# A nanobody against a polyhydroxyalkanoic acid system family protein

The target was a polyhydroxyalkanoic acid system family protein from a Deltaproteobacteria bacterium.

Target sequence: MPLIQLQRLHRLPVAEVRGRLERAARNAQQRHRLSWHWQGNALEVMPPPGVARGARGRVVVGECDVRVEVDLPLVLRPARGMVETRLQRKLDDLLAAQPSQRTSP

Starting nanobody, numbered sequentially along the chain: EVQLVESGGGQVETGGSLRLSCQASGSVSSIREMAWFRQRPGKEREFVATISIADGSTTYGSSVKGRFTISRDNAKSTVYLQMNSLKPEDTAVYYCYAQLRLNASWGQGTQVTVSS

Predicted starting complex, target first:
């Protein structure tokens, strides 16, 4: 069972949510050297080697919801509350962001 | 703080109907959306339906659209899920969900069992 589990409604097209998540993942990769890849509807996220080794993130995109699961290595578990609060804010901001340009067919 | 209590679950035959209720208490004026999720055996919890408190707009998961109806009684802080044309695939624990500005609240769930 993941240490942190969050779930939120969204009213966006799935493709829009995936695009927003991918943009956030690319930014995190640039700023924090996180790696990421898609596995079906789930975005898998891993930290670079170092003190966060063993941490794992997973973001599952549903038709009308998003589920975020995060596991932390033992040494980082005292930071659980801070991590959870930051993730809640990021998820709420991501889902509330301005309407995207209309680019679909 | 918001507390959610579901009721109305039970056993019904394929093609039957059930109505679930969810009563909210506590800081109910903070609620922005009310929704139903379900967890089918061996599956992850999945979205079923939601209703906006502000304008009453509704959205449904594709597997239930046309068969389920979410509605709300503003005076009683209660949402309902009318489930018609039930199928065995609808067998699940159904959870009420309330979306607040900064967090969310979940009910304990009510079992719905649809027999063949």

All structures and effects described here are computed predictions, and none has been confirmed by experiment.

## The binder's loops at the target surface

The first step was Leu102→Thr in the binder's CDR3, where leucine grazed the target's Arg8, Gln88 and Asp92. The variant was predicted to bind much like its parent, the best design so far, and was not kept. Threonine only brushed Asp92, while the binder's Glu44 gained a salt bridge to the target's Arg58. Leucine probably had little grip to lose.

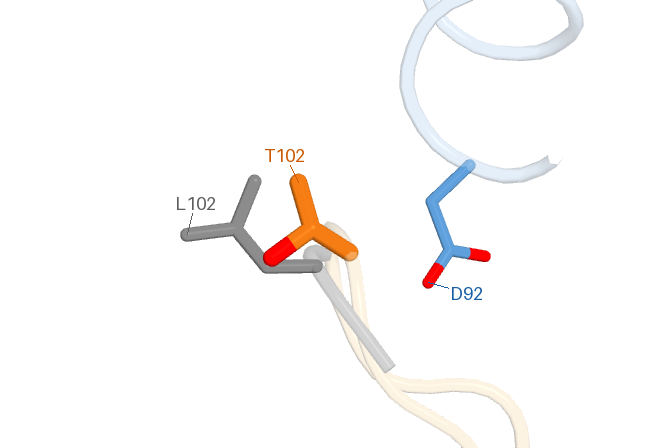
Leu102→Thr near Asp92, with the old binder laid onto the new pose, the old side chain gray, the new one orange and target residues blue. Here and below, any dashes link polar atoms that lie close in one sampled model; the discussion ignores those that don't recur across predictions.

Ala35→Tyr, in CDR1, replaced a methyl group that packed against the target's Leu9. The predicted effect on binding was strongly unfavorable. No reliable complex emerged, suggesting that there was no room for an aromatic ring.

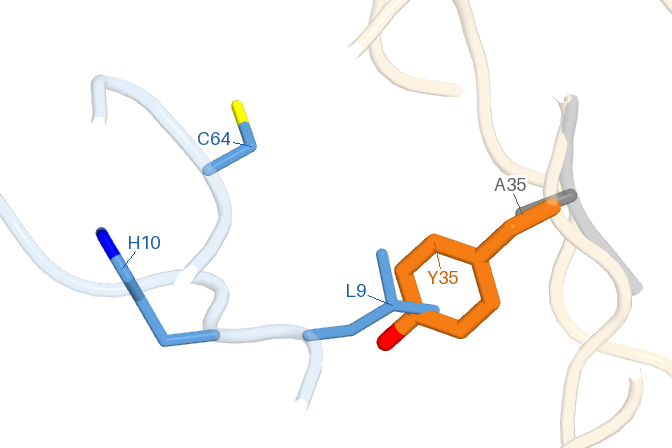
Ala35→Tyr laid onto the parent's pose, with the target's Leu9, His10 and Cys64.

Leu102→Glu put an acid in place of the lightly touching leucine. In silico, it looked like an even trade, and the parent stayed. Glutamate merely skimmed the target's Arg8 and Asp92. Elsewhere, the binder's Glu33 packed against the target's Arg11, and the binder's Tyr97 hydrogen-bonded to the target's Leu9 backbone, without evident benefit.

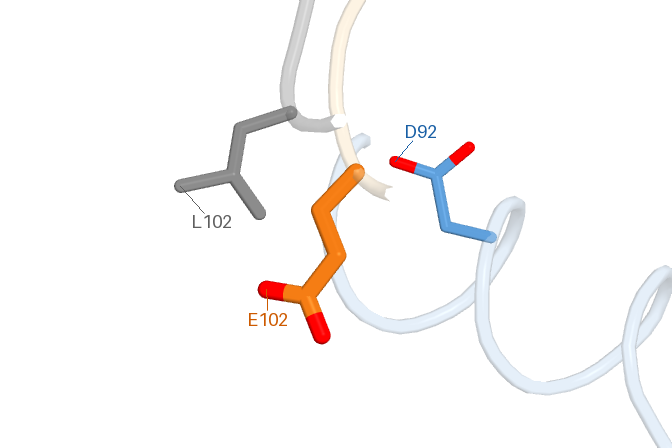
Leu102→Glu near the target's Asp92.

Thr59→Asp altered a CDR2 residue that hydrogen-bonded to the target's Arg11. With this change, predicted affinity slipped. Aspartate lay against the target's Cys64 and formed no salt bridge with Arg11, so a useful bond was apparently lost without compensation.

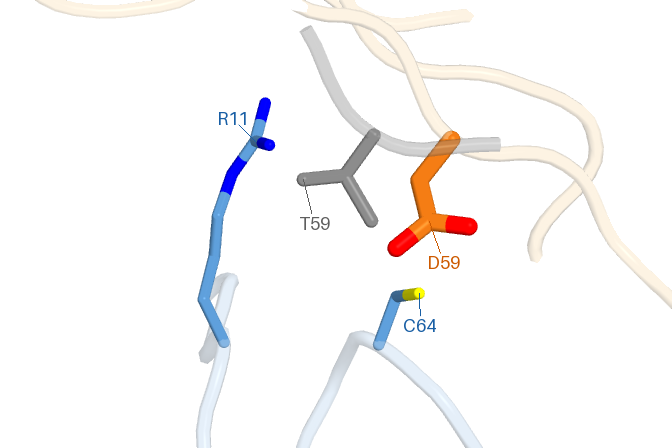
Thr59→Asp with the target's Arg11 and Cys64.

Tyr97→Trp enlarged a CDR3 ring that rested on the target's Leu9. Engineered into the parent, it greatly loosened modelled binding. The variant had no dependable pose, perhaps because the broader indole did not fit the space tyrosine filled.

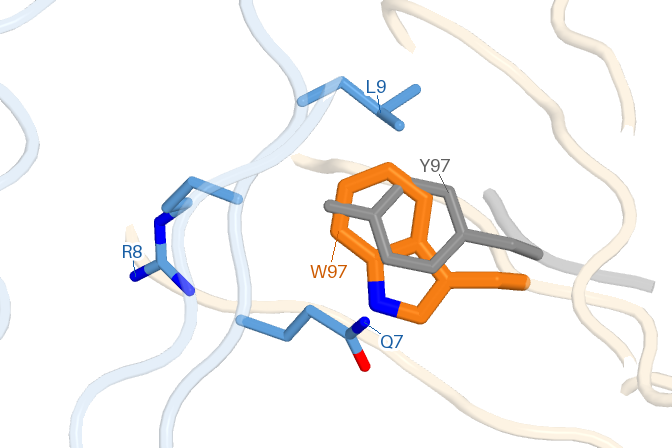
Tyr97→Trp beside the target's Gln7, Arg8 and Leu9.

Tyr97→Arg exchanged the same ring for a flexible, charged chain. This lowered predicted affinity sharply and again left the complex uncertain. Arginine would be a poor partner for the target's nonpolar Leu9 and might be repelled by the neighboring Arg8.

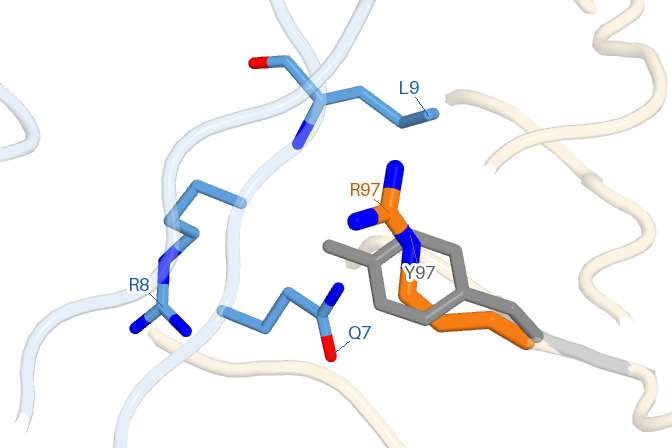
Tyr97→Arg laid onto the parent's pose, with the target's Gln7, Arg8 and Leu9.

## Around the target's Arg8 and Arg11

Gln99→Glu added a negative charge in CDR3, where glutamine made only glancing contact with the target's Arg8 and Leu9. The variant was a stronger predicted binder and became the parent. Glutamate packed against both residues, formed a salt bridge with Arg8 and hydrogen-bonded to the Leu9 backbone. The backbones of the binder's Leu100 and Asn103 also bonded to Arg8. Since the side chain hardly changed in size, its charge probably drew the loop onto this target strand.

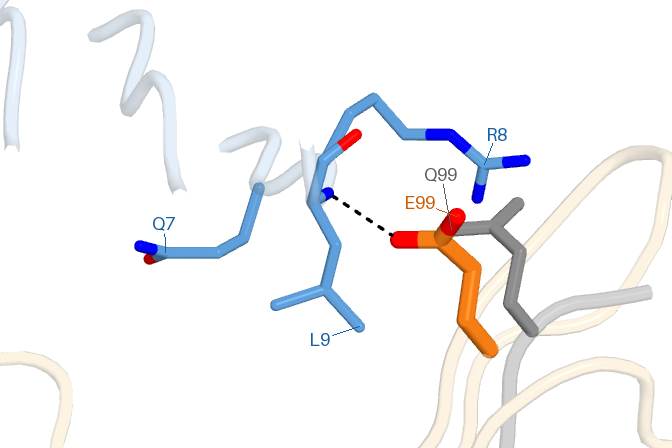
Gln99→Glu with the target's Gln7, Arg8 and Leu9.

Ser52→Arg lengthened a CDR2 residue that scarcely reached the target's Arg11. The computed effect on binding was favorable, and the change was carried forward. The new arginine packed against Arg11 despite their like charges, and the binder's Glu44 packed against the target's Arg67. Arginines can stack, and the binder's Glu33, already paired with Arg11, may have offset the repulsion.

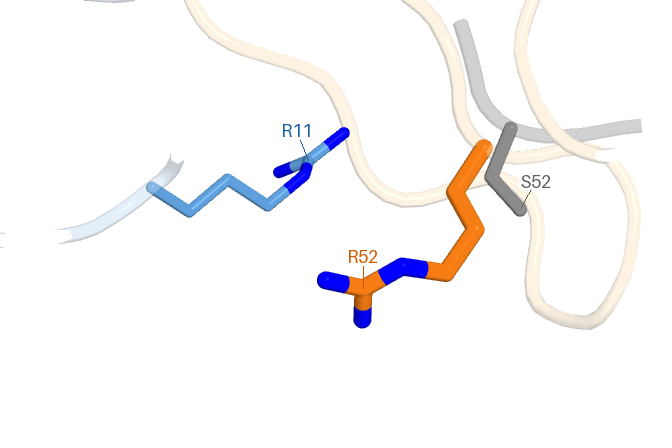
Ser52→Arg beside the target's Arg11.

Arg101→Trp changed a CDR3 residue whose backbone hydrogen-bonded to the target's Arg8. In the prediction it looked like a step down in binding. The backbone bond survived, but the binder's Arg32 now lay close to Arg8. That repulsion may have contributed, although the contacts give no clear explanation.

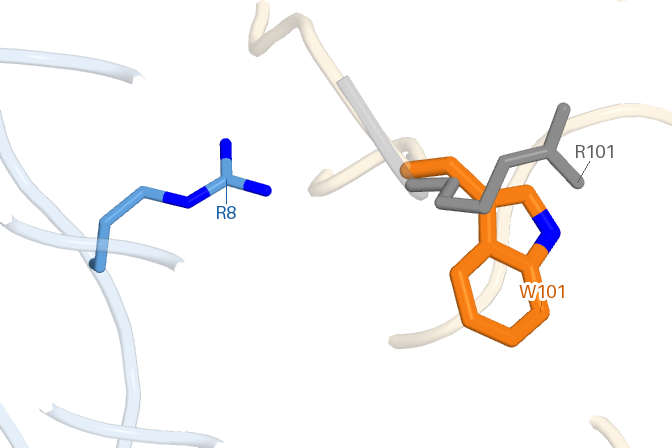
Arg101→Trp near the target's Arg8.

## CDR3 between the target's strand and helix

Tyr97→Thr shortened a residue that, in this parent, both packed on the target's Leu9 and hydrogen-bonded to its Gln7 backbone. Predicted affinity fell steeply, and no credible pose was found. Threonine retained a hydroxyl but was presumably too short to do either job.

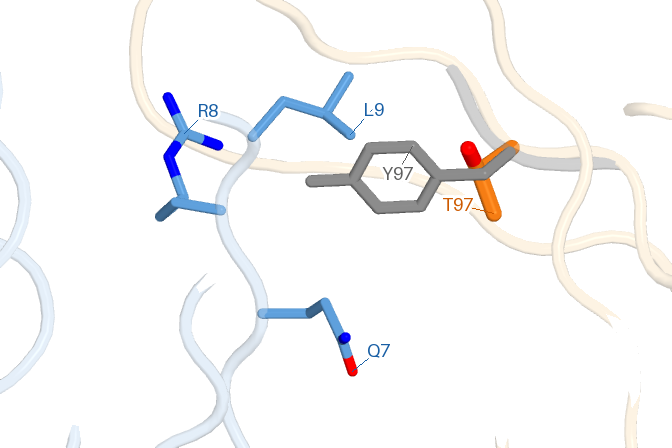
Tyr97→Thr laid onto the parent's pose, with the target's Gln7, Arg8 and Leu9.

Glu99→Arg reversed the charge of the binder residue that paired with the target's Arg8 and bonded to its Leu9 backbone. The change severely weakened modelled binding. The complex could not be placed reliably, consistent with attraction to Arg8 turning into repulsion.

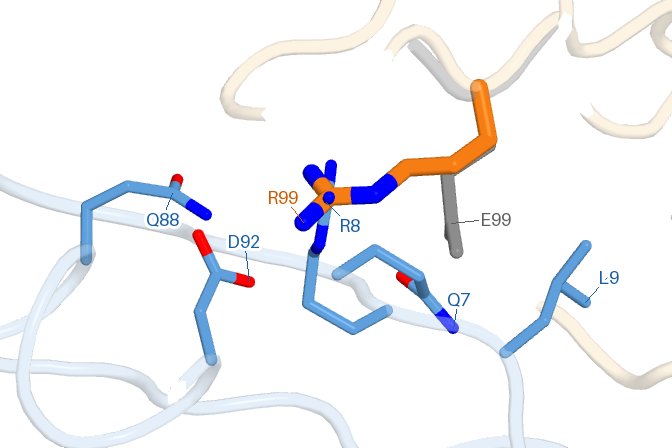
Glu99→Arg laid onto the parent's pose, with the target's Arg8, Leu9 and Asp92.

Leu102→Gly removed the side chain that brushed the target's Arg8, Gln88 and Asp92. It lowered predicted affinity. Glycine hardly met Asp92, and the binder's Glu99 lost its packing and salt bridge with Arg8. A hydrogen bond from the binder's Ser62 to the target's Glu63 also disappeared. Because threonine and glutamate had been tolerated, the likely cause was glycine's flexibility unsettling CDR3.

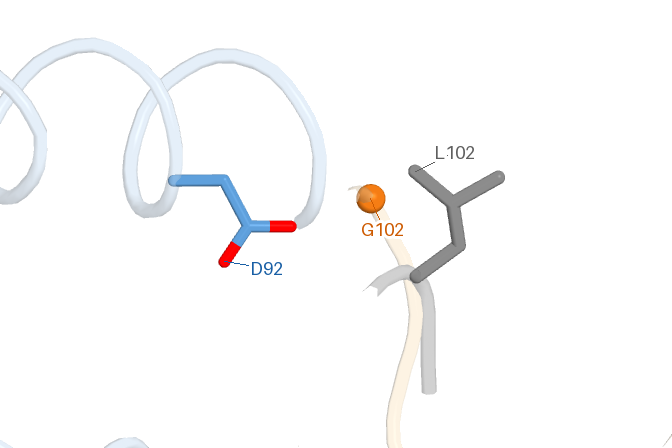
Leu102→Gly near the target's Asp92.

Tyr97→Val put a small hydrophobic residue in place of the ring that contacted the target's Gln7 and Leu9. The variant was predicted to bind far more weakly than the parent and had no trustworthy pose. Taken with tryptophan, arginine and threonine, this suggested that the site needed tyrosine's particular shape and reach, beyond hydrophobicity or a hydroxyl alone.

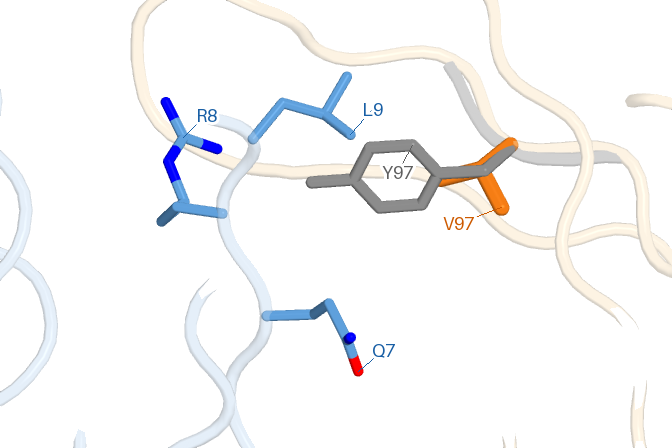
Tyr97→Val laid onto the parent's pose, with the target's Gln7, Arg8 and Leu9.

Leu102→Tyr introduced an aromatic ring where leucine still only skimmed the target's Arg8, Gln88 and Asp92. The predicted effect was favorable, and this variant became the parent. Tyrosine packed against Arg89, Asp92 and Asp93 on the target's helix, hydrogen-bonding to Asp92 through its backbone and to Asp93 through its side chain. Its length and polar tip probably opened a new patch of contact, outweighing the lost backbone bond from the binder's Arg101 to Arg8.

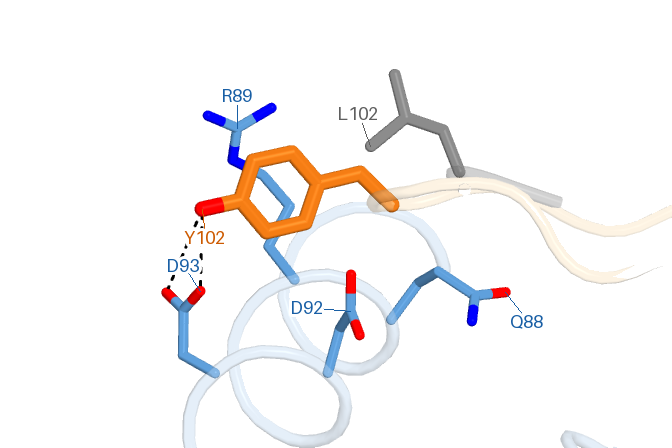
Leu102→Tyr with the target's Gln88, Arg89, Asp92 and Asp93.

Leu100→Lys changed a CDR3 residue that bonded to the target's Arg8 through its backbone. In silico, binding looked unchanged, and leucine was retained. Lysine made the same bond, so the side chain probably mattered little.

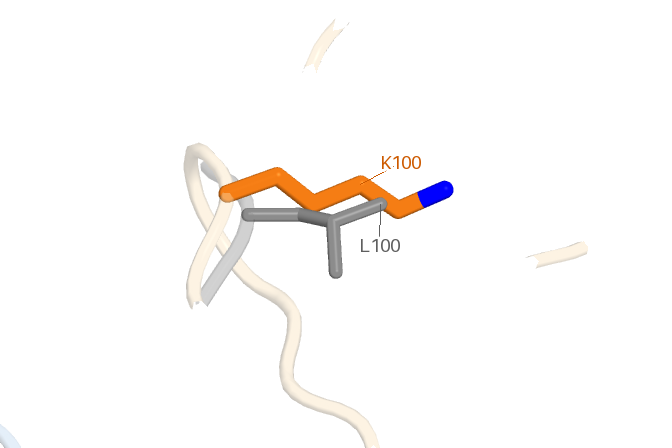
Leu100→Lys, with no target residue close enough to be drawn.

Arg101→Lys kept the positive charge of a binder residue that now only grazed the target's Arg8 and Asp92. Predicted affinity was preserved, and the parent stayed. Lysine just brushed Asp92, as might be expected of a conservative exchange at the interface's edge.

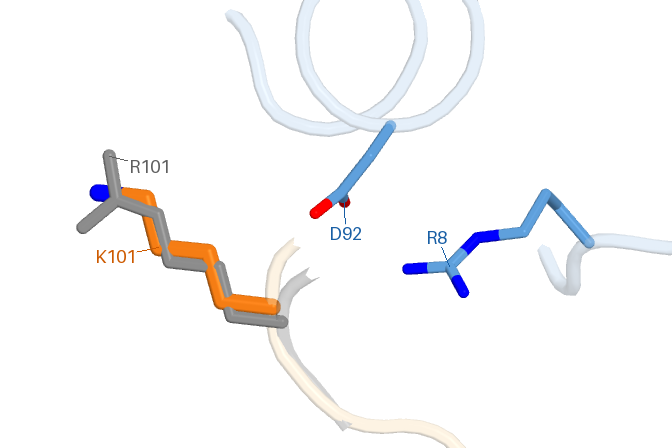
Arg101→Lys near the target's Arg8 and Asp92.

Tyr102→Ile replaced the binder's ring lying against the target's Arg89, Asp92 and Asp93. This loosened modelled binding. Isoleucine made only faint contact with the target's Arg8 and Gln88, and the binder's Ser57 lost a hydrogen bond to the target's Arg11. Like leucine, it apparently lacked the reach and hydroxyl needed to engage the helix.

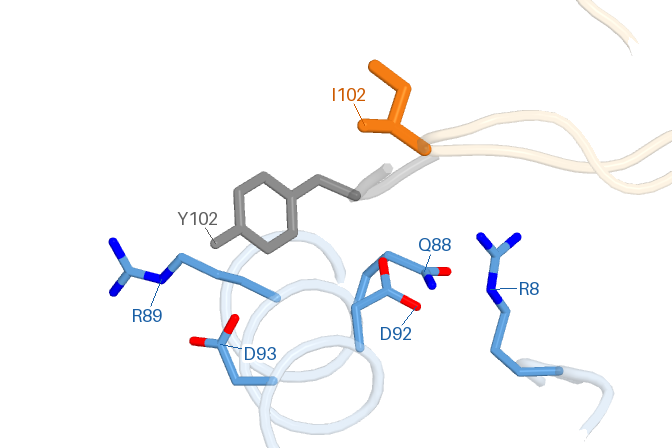
Tyr102→Ile with the target's Arg8, Gln88, Arg89, Asp92 and Asp93.

Glu99→Arg was then made in the Tyr102 parent, where glutamate still held the target's Arg8 and Leu9. It lowered predicted affinity drastically and yielded no reliable complex. The added helix contacts evidently could not make up for the charge reversal.

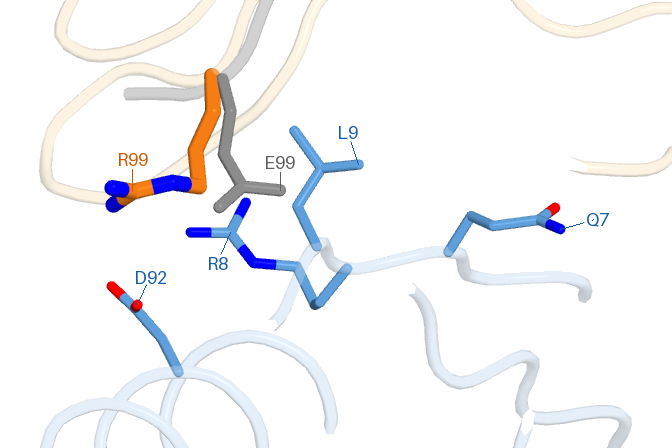
Glu99→Arg laid onto the Tyr102 parent's pose, with the target's Gln7, Arg8, Leu9 and Asp92.

## What the target asks of a binder

The best design combined Gln99→Glu, Ser52→Arg and Leu102→Tyr. It had a confidently modelled interface and was predicted to bind far better than the starting nanobody.

Final sequence: EVQLVESGGGQVETGGSLRLSCQASGSVSSIREMAWFRQRPGKEREFVATIRIADGSTTYGSSVKGRFTISRDNAKSTVYLQMNSLKPEDTAVYYCYAELRYNASWGQGTQVTVSS

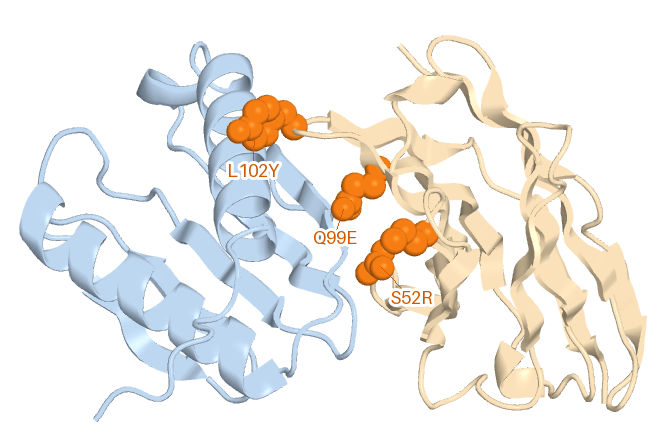
The final complex, with the target pale blue, the binder pale orange and the side chains that differ from the start as orange spheres.

The predictions favor a close fit around the target's Leu9, with a small residue at binder position 35 and tyrosine at 97, alongside the untested Phe37 and Phe47. The target's Arg8 calls for glutamate at 99, supported by CDR3 backbone bonds. Its Arg11 is best served by the binder's threonine at 59 and arginine at 52, next to the existing contacts from Glu33 and Ser57. The target's helix at Arg89, Asp92 and Asp93 favors a long aromatic side chain that can donate a hydrogen bond, supplied by tyrosine at 102.

Binder positions 100 and 101 tolerated lysine without predicted gain. The predictions argue most strongly against a large ring at 35, any tested replacement of Tyr97 and a positive charge at 99. They also disfavor aspartate at 59, tryptophan at 101, and glycine or isoleucine in place of Tyr102.